Fitting a nanobody to a Limoniibacter surface antigen domain

A leucine sits on a beta strand of the surface antigen domain-containing protein from Limoniibacter endophyticus, and side chains from two loops of our starting nanobody meet over it.

The target: MSVMGSAKQPPVDTDVRTGAVVSSSPAVDSAASSDMFTIRNAVTSTDLEQAAVQPLAWANAETGSRGIIEKIQQYEEQNRLCRKFEVLRESYKGVAMFDGDACVANNGEWMVRRFEQR

The starting nanobody: QVQLVESGGGLVQAGGSLRLSCAASGSISNLLMPGWYRQAPGKERELVAAITSGGLTYYADSVKGRFTISRDNAKNTVYLQMNSLKPEDTAVYYCNFLLLRSGSSTGRAYTYWGKGTPVTVSS

Predicted complex (target, then binder):
């Protein structure tokens, strides 16, 4: 039985496949999924005017990860509302910058399409 | 309430060095991800460097190898050592601290900014 940790949402569209012997999503993948969910919620709930003038802090108490979301830009693609953003993410593995992209799906929920380490 | 006092800016020749300091006043725990930003005239503010509570660091590509961020937790102070300065480094430099309020969600943290300290690098 694979365990995705505490993630409550579908995984992001990034490829996090790791292997068959351990869960198909190791604890690191579960932490990354939980962090991505936290980041998505922060990006999609923020006021774009405020986000344009200062970075948005984020933190995930479940994983201990934290950081800063920057350069949130909204755009349309194929009549879908999307937001792209950059994330400085501190996790137990270190600190790195990630590029992210999320769009509103047909059900009205924001879905992350890309969350890749730079 | 946290107040930030920046110092160490000024005029320097290209190739020179400056050390910026940012001291946070008040007895505050839970200061997260102190960092330095800069804004040159006509440009967007950009993150230059950040340091985690555990001492891990991030640097923008444009300053890697030349700038070093460090912190003194006992003094609630963060430093930016800027070496091999270039005219392109001319900007107002701002320090930033984050305070985590509560909960597991982001967006509940507060950011605190200093007034900025100008740095001019002449050729």
């Amino acid at each position: 039985m694979s365990v995705m940790g505490s993630a409550k949402q579908p995984p992001v569209d990034t490829d996090v496949r790791t292997g068959a012997v351990v869960s198909s999503s190791p604890a690191v993948d579960s932490a990354a999924s939980s962090d991505m969910f936290t980041i998505r919620n922060a990006v999609t709930s923020t006021d774009l005017e405020q986000a344009a003038v200062q970075p948005l802090a984020w933190a995930n108490a479940e994983t201990g990860s934290r950081g800063i979301i920057e350069k949130i830009q909204q755009y349309e693609e194929q009549n879908r509302l999307c937001r792209k953003f950059e994330v400085l993410r501190e996790s137990y593995k270190g600190v790195a910058m990630f590029d992210g992209d999320a769009c509103v799906a047909n059900n009205g929920e924001w879905m992350v399409r890309r969350f890749e380490q730079r | 309430q946290v107040q930030l006092v920046e110092s160490g800016g000024g005029l320097v020749q290209a190739g020179g060095s400056l050390r910026l300091s940012c001291a946070a006043s008040g007895s505050i725990s839970n200061l997260l991800m102190p960092g330095w930003y800069r804004q040159a005239p006509g440009k967007e503010r950009e993150l230059v460097a950040a340091i985690t509570s555990g001492g891990l660091t991030y640097y923008a590509d444009s300053v890697k190898g030349r700038f070093t961020i460090s912190r003194d937790n006992a003094k609630n102070t963060v430093y930016l050592q800027m070496n091999s300065l270039k005219p392109e480094d001319t900007a107002v430099y701002y320090c930033n601290f984050l305070l985590l309020r509560s909960g597991s969600s982001t967006g509940r943290a507060y950011t605190y900014w200093g007034k900025g300290t100008p740095v001019t690098v002449s050729s």

All structures and binding outcomes here are computer predictions, not measurements. Numbering runs sequentially along each chain, not by an antibody scheme. Each design is built from, and compared with, the best so far, called the current lead.

The first design changes alanine 50 to leucine in the binding loop CDR2, where the alanine just grazes the target's Leu88. The binder's predicted hold loosens. No reliable bound structure emerges, but a larger side chain may lack room here.

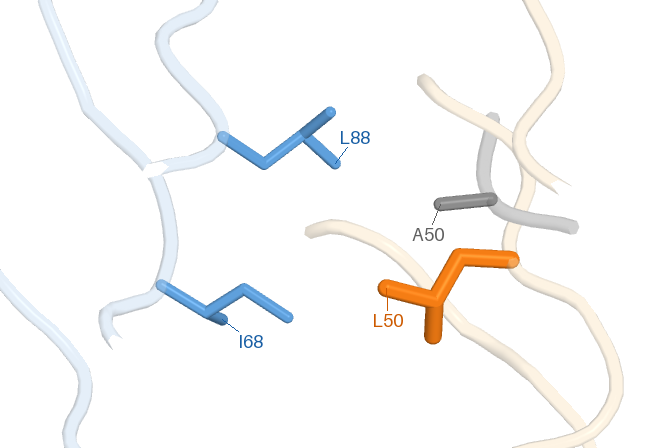
Alanine 50 to leucine, with the old side chain gray, the new one orange, and the target's Ile68 and Leu88 blue. Here and below, any dashes link polar atoms that lie close in one sampled model; a bond that most other predictions lack is treated as absent in the text.

Next comes tyrosine 58 to arginine, also in CDR2. The tyrosine rests against the target's Leu88 and Met97. This replacement seems to hurt predicted binding badly, plausibly because it offers a charge to greasy side chains that cannot compensate for it.

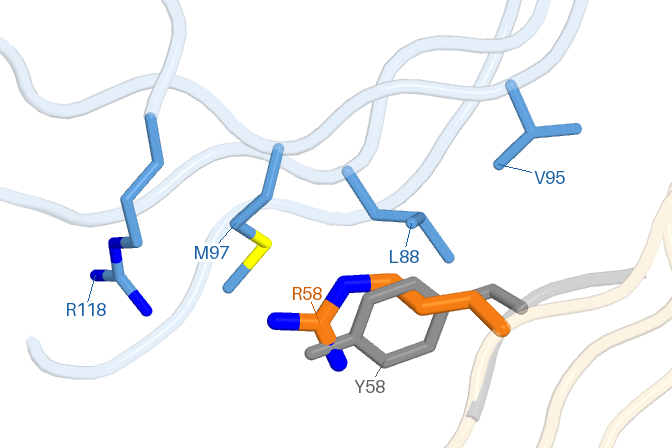
Tyrosine 58 to arginine, with the target's Leu88, Val95, Met97 and Arg118.

Tyrosine 58 to methionine alters the same contact with the target's Leu88 and Met97. Swap it in and the nanobody is predicted to be a far weaker binder. Being hydrophobic is apparently not enough; the broad, rigid ring may matter.

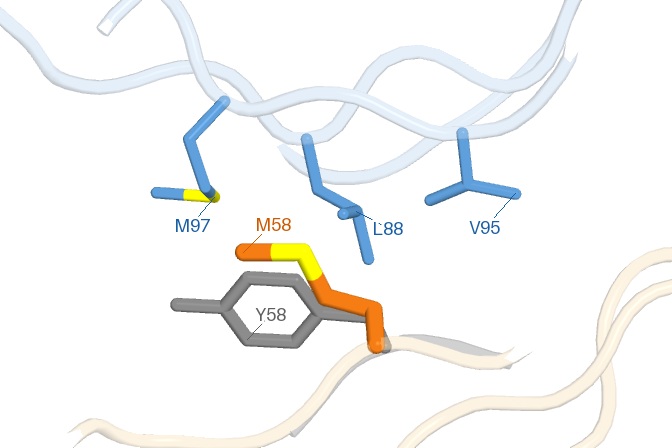
Tyrosine 58 to methionine, with the target's Leu88, Val95 and Met97.

Threonine 52 to tyrosine replaces a small CDR2 residue lying against the target's Glu90. The modelled grip loosens sharply. With no dependable structure to inspect, crowding by the ring is a reasonable guess.

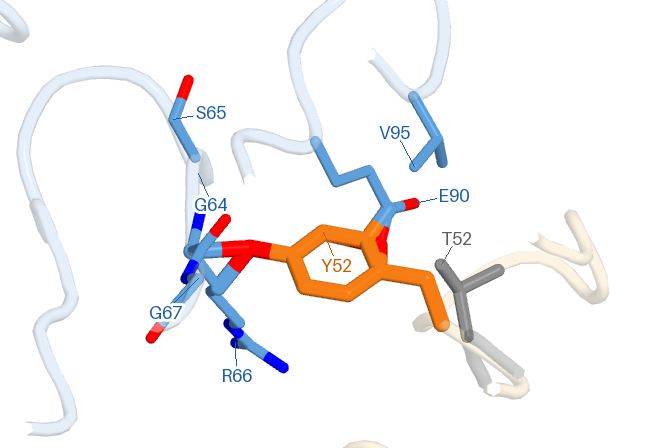
Threonine 52 to tyrosine, with the target's Gly64, Arg66, Glu90 and Val95.

One design combines threonine 52 to arginine, tyrosine 58 to aspartate and, in CDR3, leucine 98 to glycine and threonine 111 to serine. Beyond the CDR2 contacts already described, Leu98 touches the target's Ala57 and Ile68, and Thr111 hydrogen-bonds to its Gln54. The set looks very harmful to computed binding. Losing Tyr58 might be enough, but the effects cannot be separated.

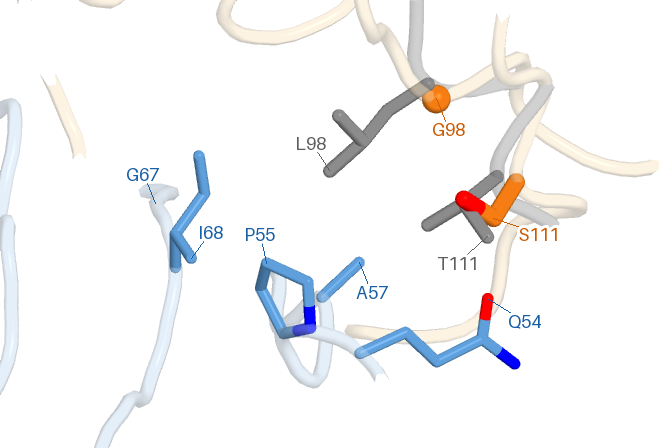
Threonine 111 to serine and leucine 98 to glycine, laid onto the earlier pose, with the target's Gln54, Ala57 and Ile68.

Leucine 56 to isoleucine in CDR2 comes with leucine 100 to tryptophan in CDR3. These leucines touch the target's Gly94 and Ala59, respectively. The nanobody ends up a weaker predicted binder. Such small partners allow a close approach, which might leave little tolerance for new shapes.

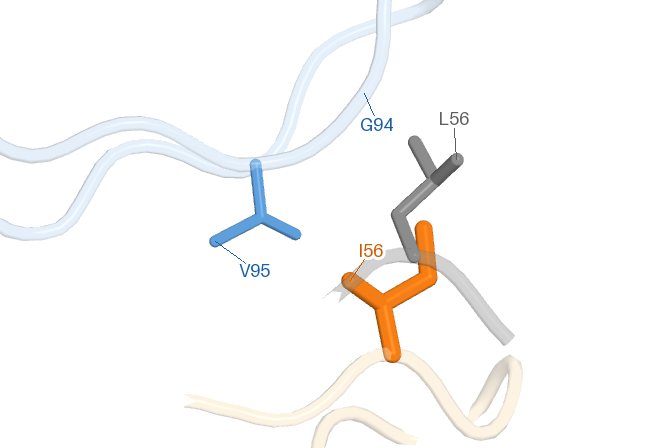
Leucine 56 to isoleucine, with the target's Gly94 and Val95.

Serine 53 to alanine removes a hydroxyl from a CDR2 residue that brushes the target's Arg66. The predicted hold is essentially unchanged, and the current lead stays. Alanine makes the same glancing contact, suggesting the hydroxyl adds little here.

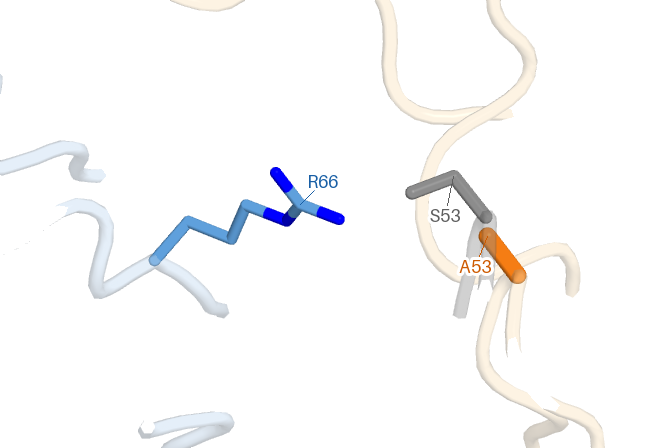
Serine 53 to alanine, with the target's Arg66.

Leucine 56 to isoleucine returns with leucine 100 to isoleucine, serine 104 to threonine and threonine 106 to serine. The leucines meet the target's Gly94 and Ala59; in CDR3, Ser104 and Thr106 skim that alanine, and Thr106 also skims the target's Ala42. Together the replacements seem to hurt modelled binding. Each is conservative, but branching near the backbone changes, possibly disturbing the fit.

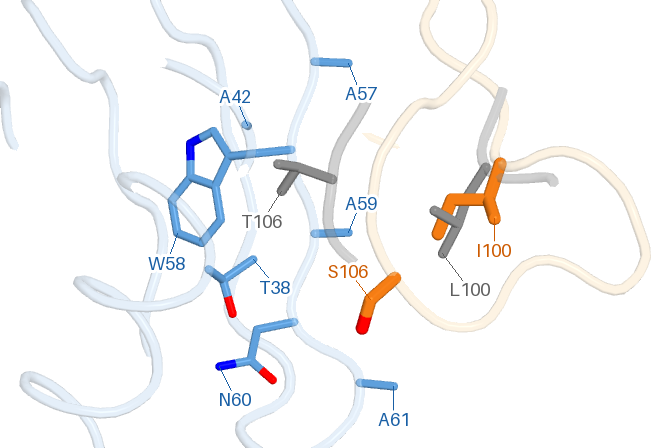
Threonine 106 to serine and leucine 100 to isoleucine, laid onto the earlier pose, with the target's Ala42, Trp58 and Ala59.

Now pair leucine 56 to isoleucine with leucine 100 to lysine, again opposite the target's Gly94 and Ala59. The result is expected to be a much weaker binder. Only position 100 distinguishes this from the tryptophan design, so lysine seems the poorer choice, perhaps because its charge is costly to bury.

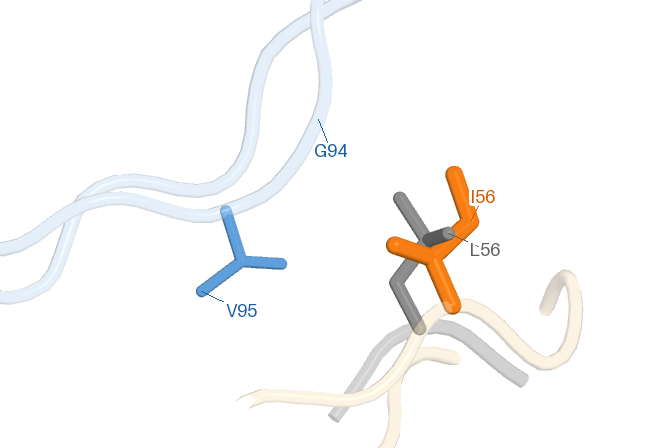
Leucine 56 to isoleucine, beside the target's Gly94 and Val95.

Threonine 57 to leucine in CDR2 accompanies leucine 98 to isoleucine. Thr57 grazes the target's Val95, while Leu98 rests on its Ala57 and Ile68. The predicted hold tightens, and this becomes the current lead. Leu57 remains peripheral, but Ile98 now lies against the target's Pro55 and Ile68. The binder's Tyr37 and Thr52 gain hydrogen bonds to the target's Glu70 and Glu90, respectively. Either replacement could be helping the surfaces settle together.

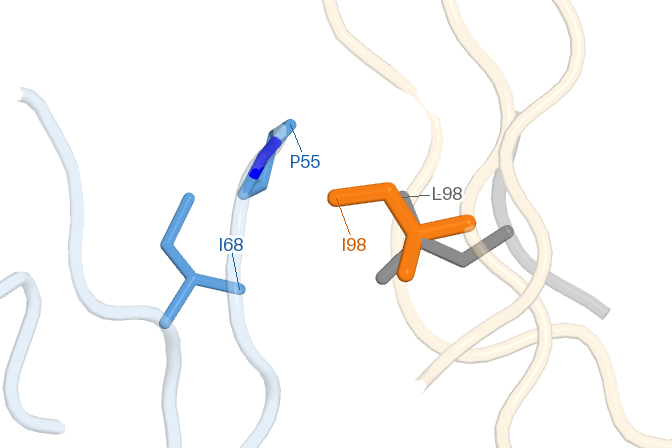
Leucine 98 to isoleucine, with the old binder laid onto the new pose beside the target's Pro55 and Ile68.

From there, leucine 56 to glycine is paired with isoleucine 98 back to leucine. Leu56 covers the target's Gly94 and Val95, and Ile98 its Pro55 and Ile68. Swap both and the computed result is a weaker binder. Gly56 hardly reaches the target's Val95, and Leu98 moves to its Ala57 and Gly67. Despite new framework contacts, the binder loses Met33's contact with the target's Ile68 and some hydrogen bonds to its Glu90. Those losses probably outweigh the gains.

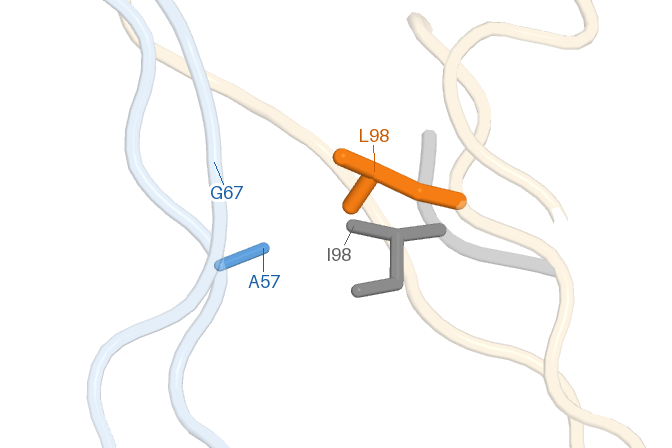
Isoleucine 98 to leucine, with the old binder laid onto the new pose beside the target's Ala57 and Gly67.

Tyrosine 58 to asparagine replaces a ring now spanning the target's Leu88, Val95 and Met97. It appears to damage predicted binding severely. A short polar side chain presumably cannot cover this patch, again pointing to the ring.

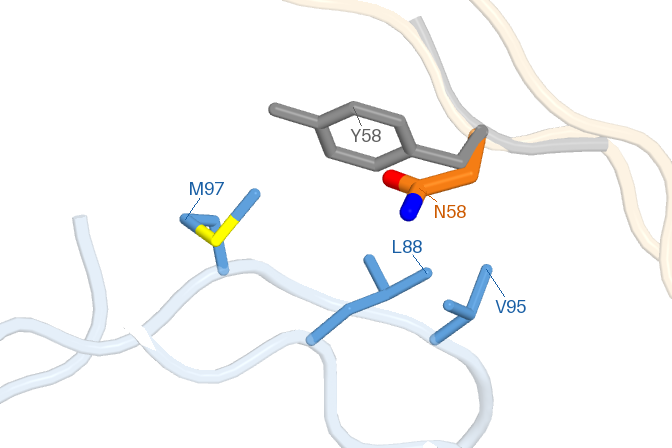
Tyrosine 58 to asparagine, laid onto the earlier pose, with the target's Leu88, Val95 and Met97.

Glycine 54 to arginine adds a side chain where the CDR2 backbone hydrogen-bonds to the target's Glu90. The modelled hold tightens, and Arg54 joins the current lead. It keeps the backbone bond, forms a salt bridge with that glutamate and hydrogen-bonds to the backbone of the target's Gly64. Its reach and complementary charge likely explain the gain.

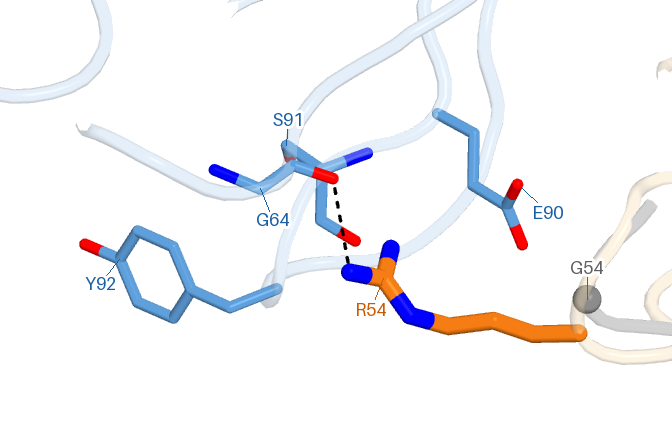
Glycine 54 to arginine, with the target's Gly64, Glu90 and Tyr92.

Another design makes asparagine 30 to glycine and methionine 33 to leucine in CDR1, plus threonine 106 to phenylalanine and arginine 108 to tyrosine in CDR3. Met33 touches the target's Leu88, and Thr106 its Ala42 and Trp58; Asn30 and Arg108 have no lasting partners. The combination seems to help predicted binding and becomes the current lead.

Phe106 now lies against the target's Trp58 and the helical Asn41, Ala42 and Ser45. Tyr108 nestles among the target's Thr46, Gln50, Ala51, Gln54 and Leu56, hydrogen-bonding to its Asp47 backbone. Leu33 reaches the target's Ile68 and Leu88, while Gly30 stays free. The nanobody also shifts, giving up contacts from its Leu32 and Trp113 and gaining others from its Arg45 and Leu47. The added aromatic surface is a plausible cause, though no replacement is tested alone.

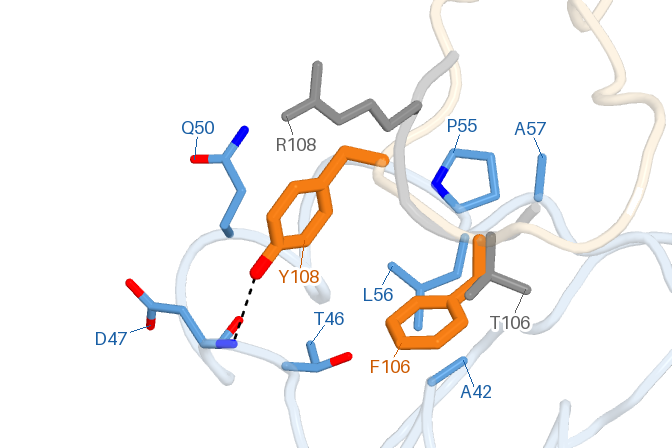
Threonine 106 to phenylalanine and arginine 108 to tyrosine, with the target's Ala42, Thr46, Asp47, Gln50 and Leu56.

Then come tyrosine 58 to leucine, isoleucine 98 to arginine, glycine 103 to lysine and tyrosine 108 to arginine. Tyr58 covers the target's Leu88 patch, Ile98 its Pro55 and Ile68, and Tyr108 the surface around its Gln50; Gly103 bonds backbone to backbone with its Ala61. The nanobody ends up a far weaker predicted binder, with no trustworthy bound structure. Trading so much close packing for positive charge is the likely problem.

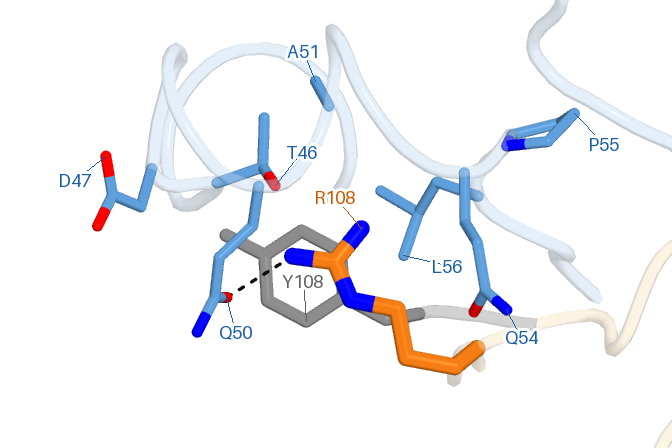
Tyrosine 108 to arginine, with the target's Thr46, Asp47, Gln50 and Leu56.

The best design overall therefore carries Gly30, Leu33, Arg54, Leu57, Ile98, Phe106 and Tyr108. It is predicted to bind far better than the start, with a confidently modelled interface.

Its sequence: QVQLVESGGGLVQAGGSLRLSCAASGSISGLLLPGWYRQAPGKERELVAAITSRGLLYYADSVKGRFTISRDNAKNTVYLQMNSLKPEDTAVYYCNFILLRSGSSFGYAYTYWGKGTPVTVSS

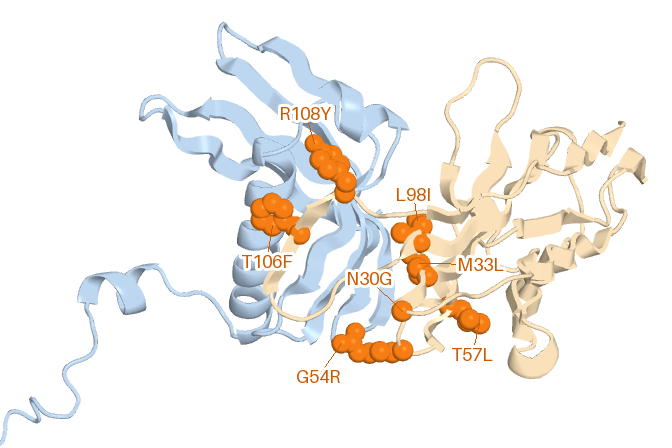
The final complex, with the target pale blue, the binder pale orange and side chains that differ from the start as orange spheres.

The predictions favor a binder that keeps Tyr58 over the target's Leu88, Val95 and Met97, and meets its Glu90 with a compact, hydrogen-bonding Thr52 and a positive Arg54. On evidence from combined replacements, they also favor aliphatic Leu33 and Ile98 around the target's Ile68, aromatic Phe106 and Tyr108 against its helices, and retaining the binder's Leu56 and Leu100. They argue against bulk at binder positions 50 and 52, losing the ring at 58, and putting charges where hydrophobic side chains meet the target.